User: I'd like to learn what makes a binder better against one target, an AAA+ ATPase domain-containing protein from Myxococcota.
The target's sequence: MLARSSGLVVLCGPAGVGKTTVANVLGRHGAVTMLGDLRLPDELSAALHRAEHAVVAAVVRSGESLGLARRWQDMGIAHGLLERASLAVVTLRRLPRASPRTDAPDDILVVEVLEPGGVLRTSSLVEEVRALVATGLVTEEAARFNVPDYA
The starting design, an 81-residue minibinder: GITFDADGETFVATRIDGVRTAEEDGETFVQLAITIVSKRDPDRPISVMLEIQVDKDGRPISAVVIRNNYFVEALNLRITQ

Structure prediction before any mutation:
């Protein structure tokens, strides 16, 4: 999915969506360092410097907010470093299928990739979930729980 | 009810639409699908997931409000019946 030779990939999503599994898949295509909560400036700077020359994956579960790049600059991270690290935010949701199938997983993984500059590389979470509801693959109730603002 | 602060605003839950638990890395979470309003804009309800990390006794340790690709820390969480 993410074909790149370097950059910081931040994996976001509620507990239980499979953030670590995705990070491990990314690791098969480059050097990946799994980082905990990136709240400390030194840890963040180290990840960003490494990301100039390798693919670095970080899992974010709490405390992070809209505008990660801006928040990180407020913490003292240099603007040029953020640009060189090619930040991508990968947002994950896992929605149960409306009807169980024996030949497919019990749930559907929905992925949104936001590239530097706020550019979506994929359909948005909302667009994907709306399509899944419209085709009957997931229920409206499952969609509202997992992507509360899909409607 | 449920109240908390996020991004400098105070929110109040007007409806709880669902609840479940999840596990990740040996930690337990209570995930609530809720409708909230800001005290500054009470006519604009929004739907969010409130994810609460709990200890072994079910007590809240931390919480985040989740919307799309955003995670915002929920401070001063109060849950009352």
């Amino acid at each position: 999915m993410l074909a790149r030779s370097s950059g910081l990939v931040v994996l976001c999503g509620p507990a239980g969506v499979g953030k670590t599994t995705v990070a491990n898949v990314l690791g098969r295509h480059g050097a990946v360092t799994m980082l905990g909560d990136l709240r400390l400036p030194d840890e963040l700077s180290a990840a960003l410097h490494r990301a100039e020359h390798a693919v670095v994956a970080a899992v974010v579960r709490s405390g992070e907010s809209l505008g990660l790049a801006r928040r990180w600059q407020d913490m003292g991270i240099a603007h040029g470093l953020l640009e060189r690290a090619s930040l991508a935010v990968v947002t994950l949701r896992r929605l149960p299928r409306a009807s169980p199938r024996t030949d497919a997983p019990d749930d559907i993984l929905v992925v949104e990739v936001l590239e530097p500059g706020g550019v979506l590389r994929t359909s948005s979470l909302v667009e994907e979930v709306r399509a899944l509801v419209a085709t009957g693959l997931v229920t409206e109730e499952a969609a509202r729980f997992n992507v509360p603002d899909y409607a | 009810g449920i109240t908390f602060d996020a991004d400098g605003e105070t929110f109040v839950a007007t409806r709880i639409d669902g609840v479940r638990t999840a596990e990740e890395d040996g930690e337990t979470f209570v995930q609530l699908a809720i409708t909230i309003v800001s005290k500054r804009d009470p006519d604009r309800p929004i739907s969010v997931m409130l994810e609460i990390q709990v200890d072994k006794d079910g007590r809240p340790i931390s919480a985040v409000v989740i919307r799309n690709n955003y995670f915002v820390e929920a401070l001063n969480l109060r849950i009352t019946q």
How does it sit?

Reply: Its strands lie over the target's Gly13-Pro14-Ala15 loop. The binder's Glu51 side chain hydrogen-bonds to the target's Ala15 backbone, with the binder's Phe29 packed beside it. The binder's Arg20 covers the target's Phe145 and bonds to Asn146. At the other edge, the binder's Arg67 pairs with the target's Asp149, and Phe71 rests on Cys12. All of this, structures and outcomes alike, is computed from modelled interfaces; no experiment has tested it.

User: Take the first candidate, F71L, on strand 6. Would the binder hold onto the target more firmly with it?

Reply: No, about as firmly as before, by prediction, so the incumbent stays. Phe71 packs on the target's Cys12 and pairs backbone to backbone with Glu64; Leu71 packs on Ser62 instead. Both side chains are greasy, which may be why little changes.

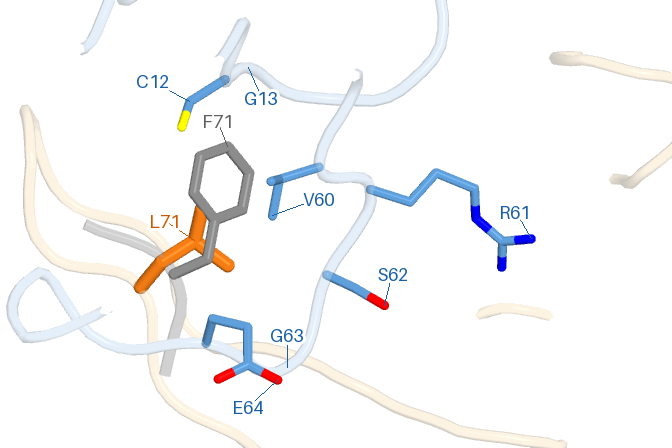
F71L, with the old side chain in gray, the new one in orange and target residues, including Cys12, Ser62 and Glu64, in blue. Here and below, any dashes link polar atoms that lie close in one sampled model; only those that persist from model to model count as bonds in the text.

User: Could D7E + F29L + E51V + F71L give the binder a tighter hold on the target?

Reply: No, a much looser hold is predicted, and the incumbent stays. The model no longer finds a placement it trusts, so the new contacts can't be read. F71L is nearly neutral alone, so the trouble probably lies in the other changes or the combination. One suspect is E51V: valine cannot replace the hydrogen bond from Glu51's side chain to the target's Ala15 backbone.

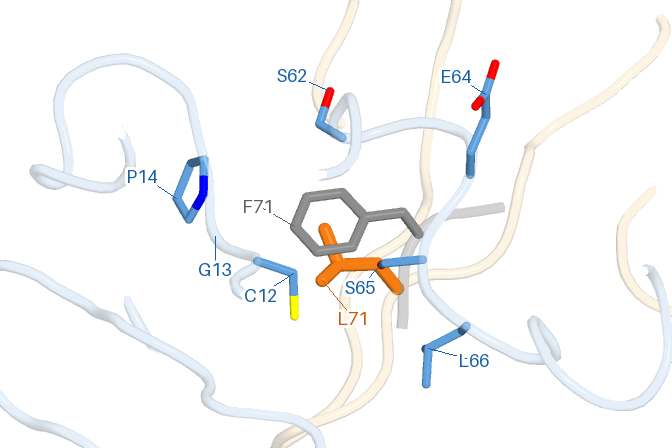
F71L within the four-change candidate, with the target's Cys12, Pro14, Ser62 and Glu64.

User: Next is D25S + N68D + E73G: two loop positions and one on strand 6. Would this variant bind the target weaker than the incumbent, or stronger?

Reply: Weaker, most likely; the incumbent stays. Ser25 loses Asp25's salt bridge with the target's Arg61. Asp68 keeps the backbone hydrogen bond to Arg93, but brings a negative charge close to the target's Glu112 and Asp149. Position 73 has no steady contact before or after. Charge repulsion and the lost salt bridge are both plausible causes, and the bundle can't separate them.

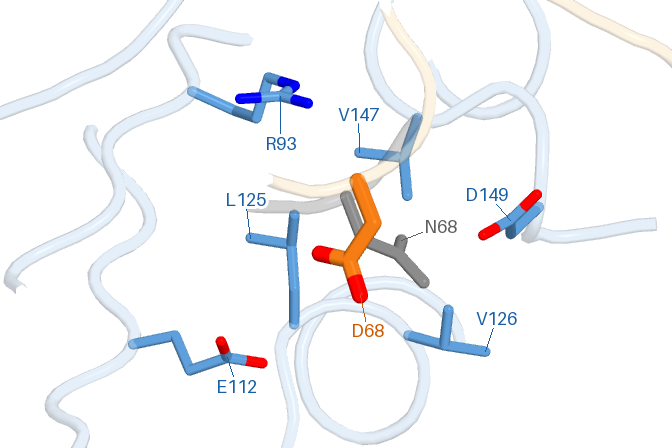
N68D, with the target's Arg93, Glu112 and Asp149.

User: What about E51M alone, in the middle of strand 4? Does the binder hold on more firmly?

Reply: No, far less firmly, by prediction, and the incumbent stays. The modelled placement is lost again, this time from one change. Glu51's side chain bonds to the target's Ala15 backbone; methionine is similar in length but has no carboxylate, which is the likely reason.

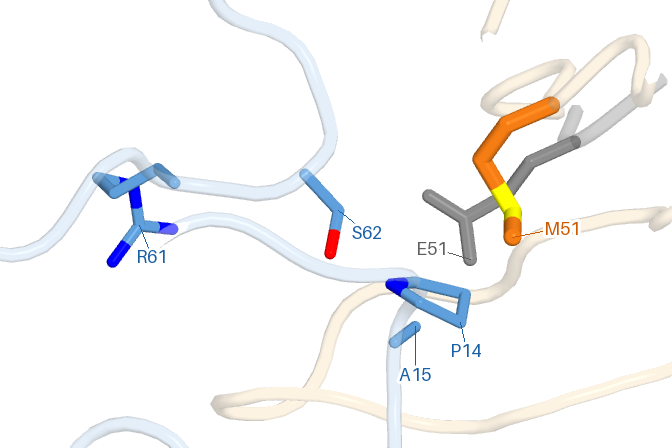
E51M, with the target's Pro14, Ala15, Arg61 and Ser62.

User: Also on strand 4, near the target's Pro148, is S47N. Could it give a tighter hold?

Reply: Yes, a tighter hold is predicted, and S47N becomes part of the incumbent. The contacts don't fully explain it. Asn47 packs on the target's Pro148 just as Ser47 does, Phe71's backbone now pairs with Gly63, and the binder's Glu27 loses its salt bridge with Arg61. Asparagine's larger side chain may simply fill the spot better.

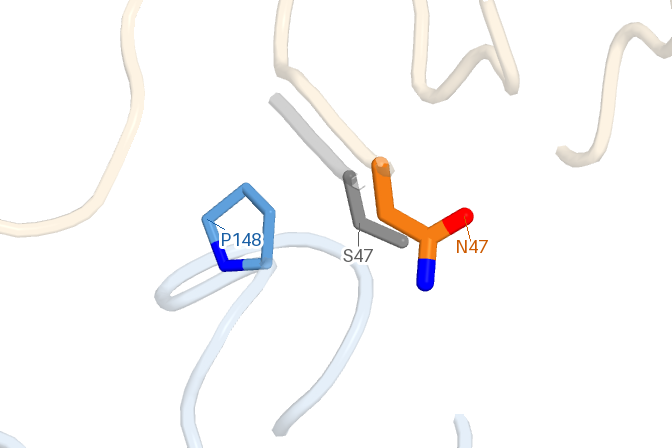
S47N, with the target's Pro148.

User: Now A33E + E51M + N68S, built on that. Weaker than the incumbent, or stronger?

Reply: Much weaker, most likely, so the incumbent stays. No trustworthy placement emerges. E51M is already enough to cause that in the starting design, so the bundle says little about the others. Before the change, Ala33 packs on the target's Phe145, and Asn68 touches Val147 and Asp149 while bonding to Arg93.

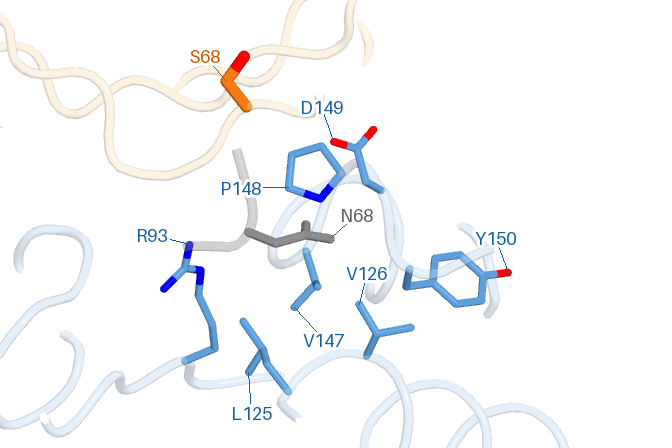
N68S, modelled onto the earlier design's pose, with the target's Arg93, Val147 and Asp149.

User: On strand 2, R20H changes the residue over the target's Phe145. Does the binder hold on more firmly?

Reply: No, less firmly, by prediction; the incumbent keeps Arg20. His20 still packs on Phe145 but loses the hydrogen bond to the target's Asn146. Histidine is shorter than arginine, which probably explains the lost reach.

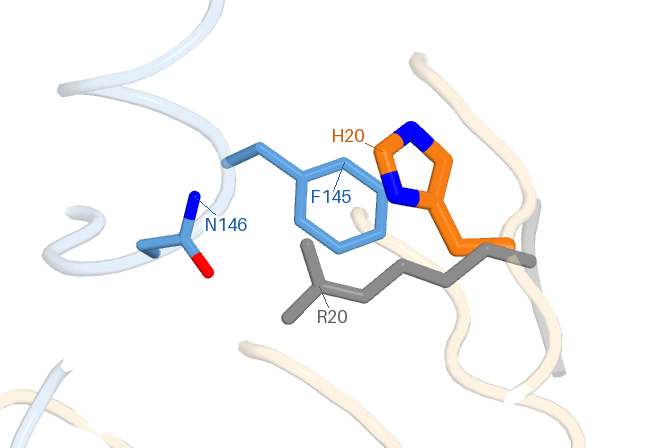
R20H, with the target's Phe145 and Asn146.

User: Then R67G + N68K + F71Q, two loop changes and one on strand 6. Could they tighten the hold?

Reply: Yes, a tighter hold is predicted, and all three changes join the incumbent. Gly67 gives up Arg67's salt bridge with the target's Asp149, but its backbone bonds to Arg93. Lys68 packs on Val126 and Asp149. Gln71 trades Phe71's packing for side-chain hydrogen bonds to the backbone of Gly13 and Val60. Nearby, the binder's Asn47 now bonds to Asp149. Added polar contacts may outweigh the lost ones, though no single change can take the credit.

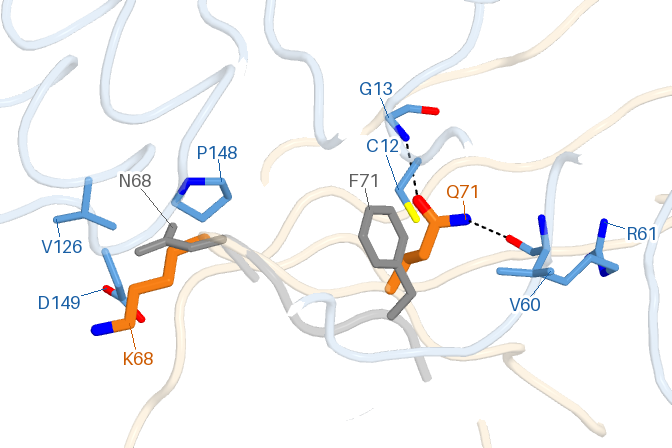
F71Q and N68K, with the target's Gly13, Val60, Val126 and Asp149.

User: Consider E23D + A63M + G67A + E73A. Weaker than the incumbent, or stronger?

Reply: Much weaker, most likely; the incumbent stays. Ala73 loses Glu73's salt bridge with the target's Arg61, and Asn47 loses both hydrogen bonds to Asp149. Ala67 keeps its backbone bond to Arg93, while positions 23 and 63 make only slight contact throughout. Losing a charge partner for Arg61 is a plausible part of the cost, but the bundle doesn't isolate it.

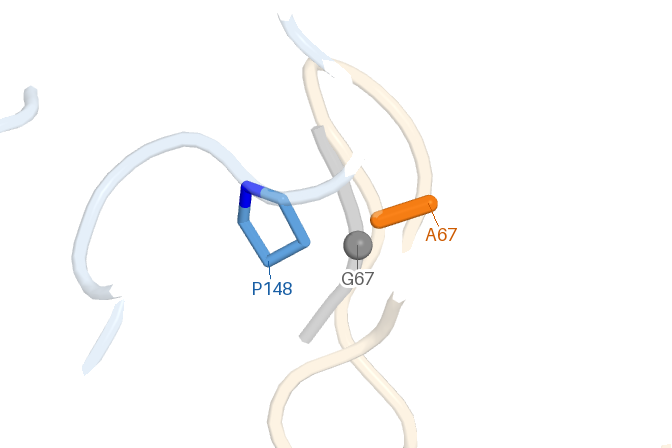
G67A, with the target's Pro148.

User: And E24S + V48F + E51A, on strands 2 and 4? Does the binder hold on more firmly?

Reply: No, far less firmly, by prediction, and the incumbent stays. The placement is lost once more. Glu24 contacts the target's Ala15, Gly16 and Lys19, while Val48 only grazes Pro148. Alanine at 51 lacks the carboxylate that bonds to Ala15, a likely contributor given E51M, but the other two changes remain untested alone.

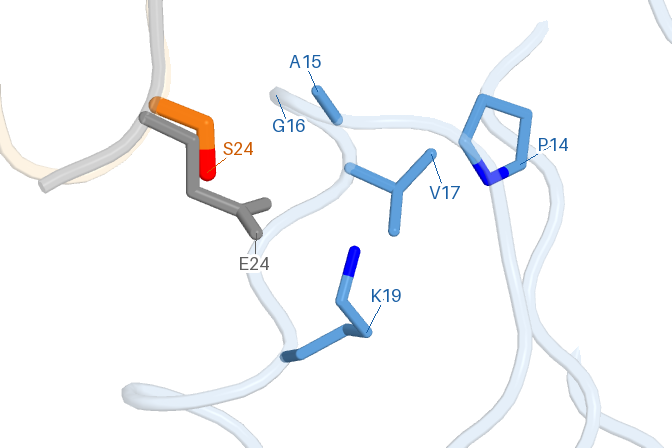
E24S, modelled onto the earlier design's pose, with the target's Ala15, Gly16 and Lys19.

User: Could A33R + G67K + Q71L + E73A give a tighter hold?

Reply: No, a much looser hold is predicted; the incumbent stays. The binder shifts on the target. Arg33 and Lys67 do gain contacts, to the backbone of Arg144 and Phe145 and to Asp149 respectively. But Leu71 can't make Gln71's side-chain bonds to Gly13 and Val60, Ala73 loses the salt bridge with Arg61, and Asn47 loses Asp149. The new contacts apparently don't repay those losses.

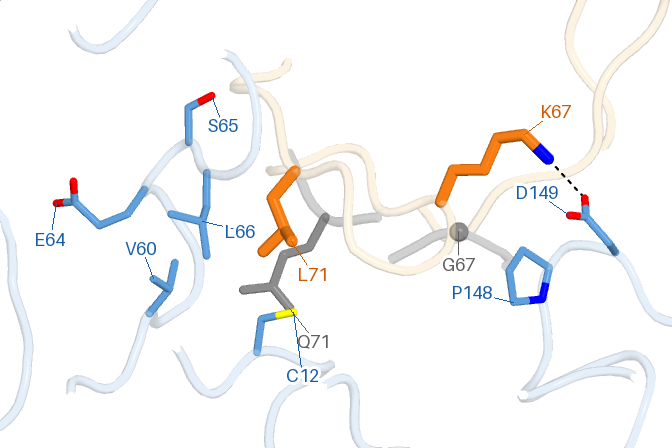
Q71L and G67K, with the target's Cys12, Val60, Ser65 and Asp149.

User: R20Y + N47F + E51D touches three contact positions. Weaker, or stronger?

Reply: Much weaker, most likely, so the incumbent stays. Tyr20 keeps Phe145 but loses the target's Asn146. Phe47 packs on Asp149 without hydrogen-bonding to it. Asp51 still bonds to Ala15's backbone, yet no longer packs on Pro14 and Ala15, probably because aspartate is shorter. Which loss matters most is unresolved.

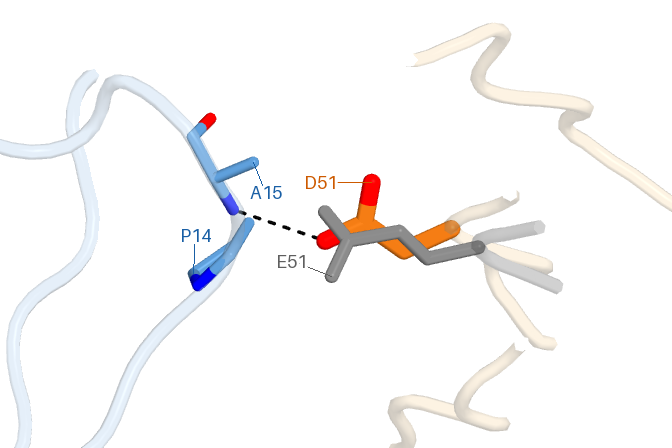
E51D, with the target's Pro14 and Ala15.

User: Now E24A + V72H + L75E + T80S. Does the binder hold on more firmly?

Reply: Yes, more firmly, by prediction, and the incumbent takes on all four. This is surprising at position 24: Ala24 still packs on the target's Ala15 but drops Glu24's bonds to Gly16 and Lys19. His72 makes only light contact, and positions 75 and 80 touch nothing steadily. Elsewhere, the binder's Gln31 packs on Phe145 and Glu73 gains a salt bridge with Arg39. The contacts don't show which change helps.

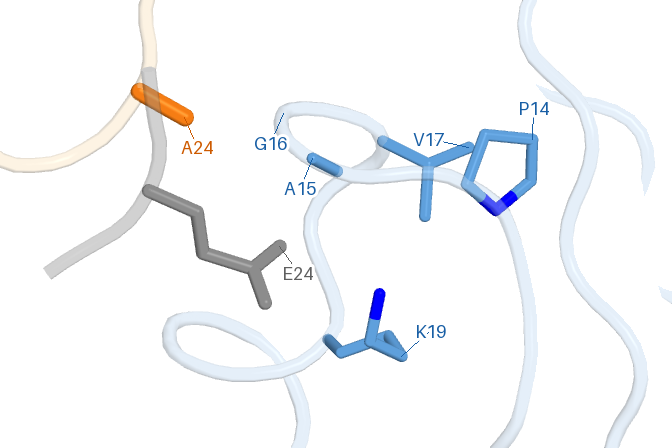
E24A, with the target's Ala15, Gly16 and Lys19.

User: Could R20A + E51F + Q71K tighten it further?

Reply: No, a much looser hold is predicted, and the incumbent stays. No reliable placement survives. Ala20 is too small to replace arginine's reach, Phe51 lacks the carboxylate, and Lys71 puts a positive charge near the target's Arg61. Any of these could contribute.

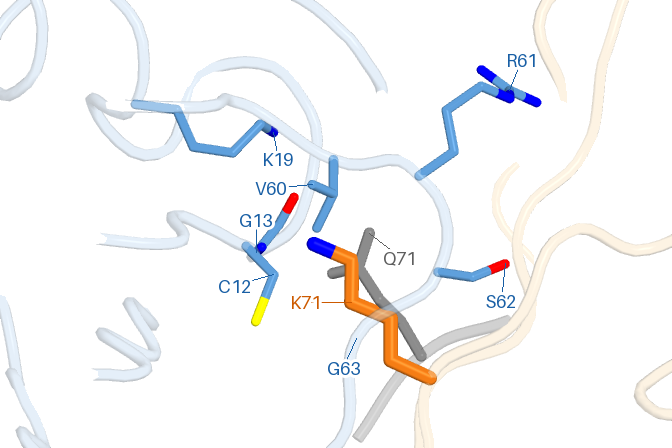
Q71K, modelled onto the earlier design's pose, with the target's Cys12, Gly13, Val60 and Arg61.

User: What of R20A + F29Y + N69H, which leaves Glu51 alone? Weaker, or stronger?

Reply: Much weaker, most likely; the incumbent stays. The placement is lost even with Glu51 present. Ala20 gives up arginine's polar group and most of its bulk, a reasonable suspect beside Phe145 and Asn146. Tyr29 adds a hydroxyl where Phe29 packs on Ala15, and Asn69 has only light contacts to lose, so their shares are unclear.

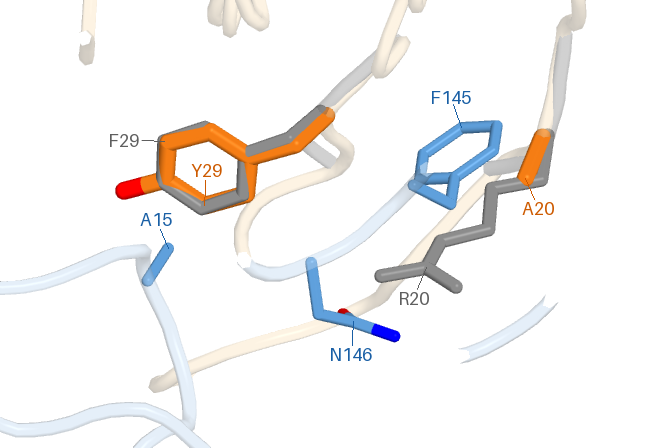
R20A and F29Y, modelled onto the earlier design's pose, with the target's Ala15, Phe145 and Asn146.

User: And V64Q, on strand 5 beside the target's Arg61? Does the binder hold on more firmly?

Reply: No, less firmly, by prediction, and the incumbent keeps Val64. Gln64 gains a side-chain bond to Arg61's backbone, but the neighbors lose more: Ala63's backbone bond to Arg61, Gln71's packing there, and Glu73's salt bridge with Arg39. The larger polar side chain may disturb this edge.

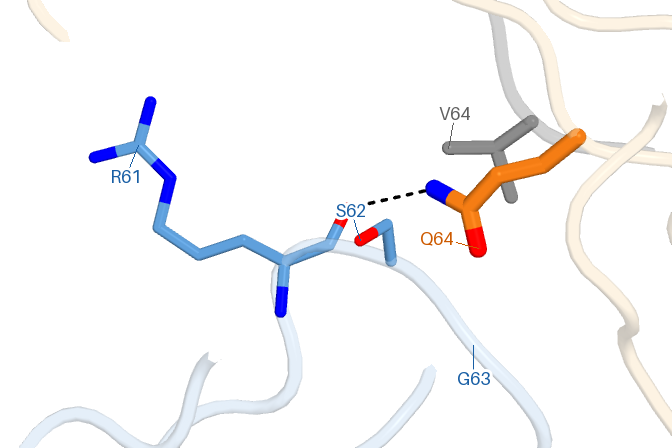
V64Q, with the target's Arg61, Ser62 and Gly63.

User: So which design finishes as the best?

Reply: The one carrying S47N, R67G + N68K + F71Q, and E24A + V72H + L75E + T80S. It is predicted to bind far better than the start.
The final sequence: GITFDADGETFVATRIDGVRTAEADGETFVQLAITIVSKRDPDRPINVMLEIQVDKDGRPISAVVIGKNYQHEAENLRISQ

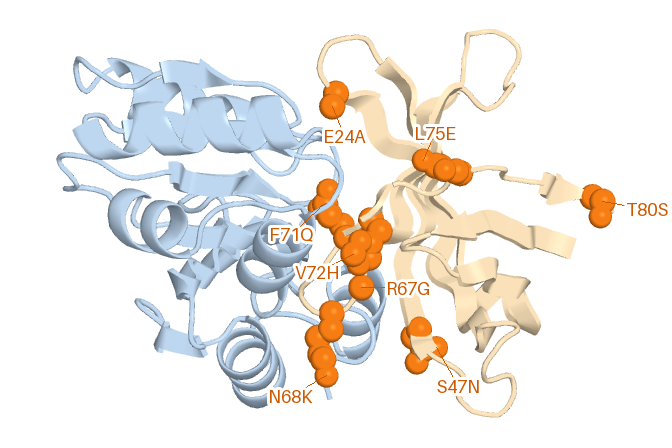
The whole final complex, target in pale blue and binder in pale orange, with side chains that differ from the start as orange spheres.

User: What does this target want from a binder, then?

Reply: The predictions favor glutamate at 51 above all, to bond with the Ala15 backbone and pack on the loop. Methionine alone ruins the modelled placement, and every bundle that alters Glu51, even to aspartate, does far worse.

At 20 they favor arginine, long enough to cover Phe145 and reach Asn146. Histidine alone is worse; tyrosine and alanine appear only in failing bundles.

At 47, asparagine beats serine on its own, and it later bonds to Asp149. At 64, valine beats glutamine.

Other lessons are less certain because changes came together. Gly67, Lys68 and Gln71 arrive as a successful set, and leucine or lysine in place of Gln71 appears only in failing bundles. Glu73 suits the target's arginines at 39 and 61, and bundles that remove it do worse. Alanine at 24 is tolerated, so that salt bridge with Lys19 seems dispensable.

What to avoid: losing the carboxylate at 51, shortening Arg20, and placing extra negative charge near Glu112 and Asp149, though that last warning rests on one mixed candidate.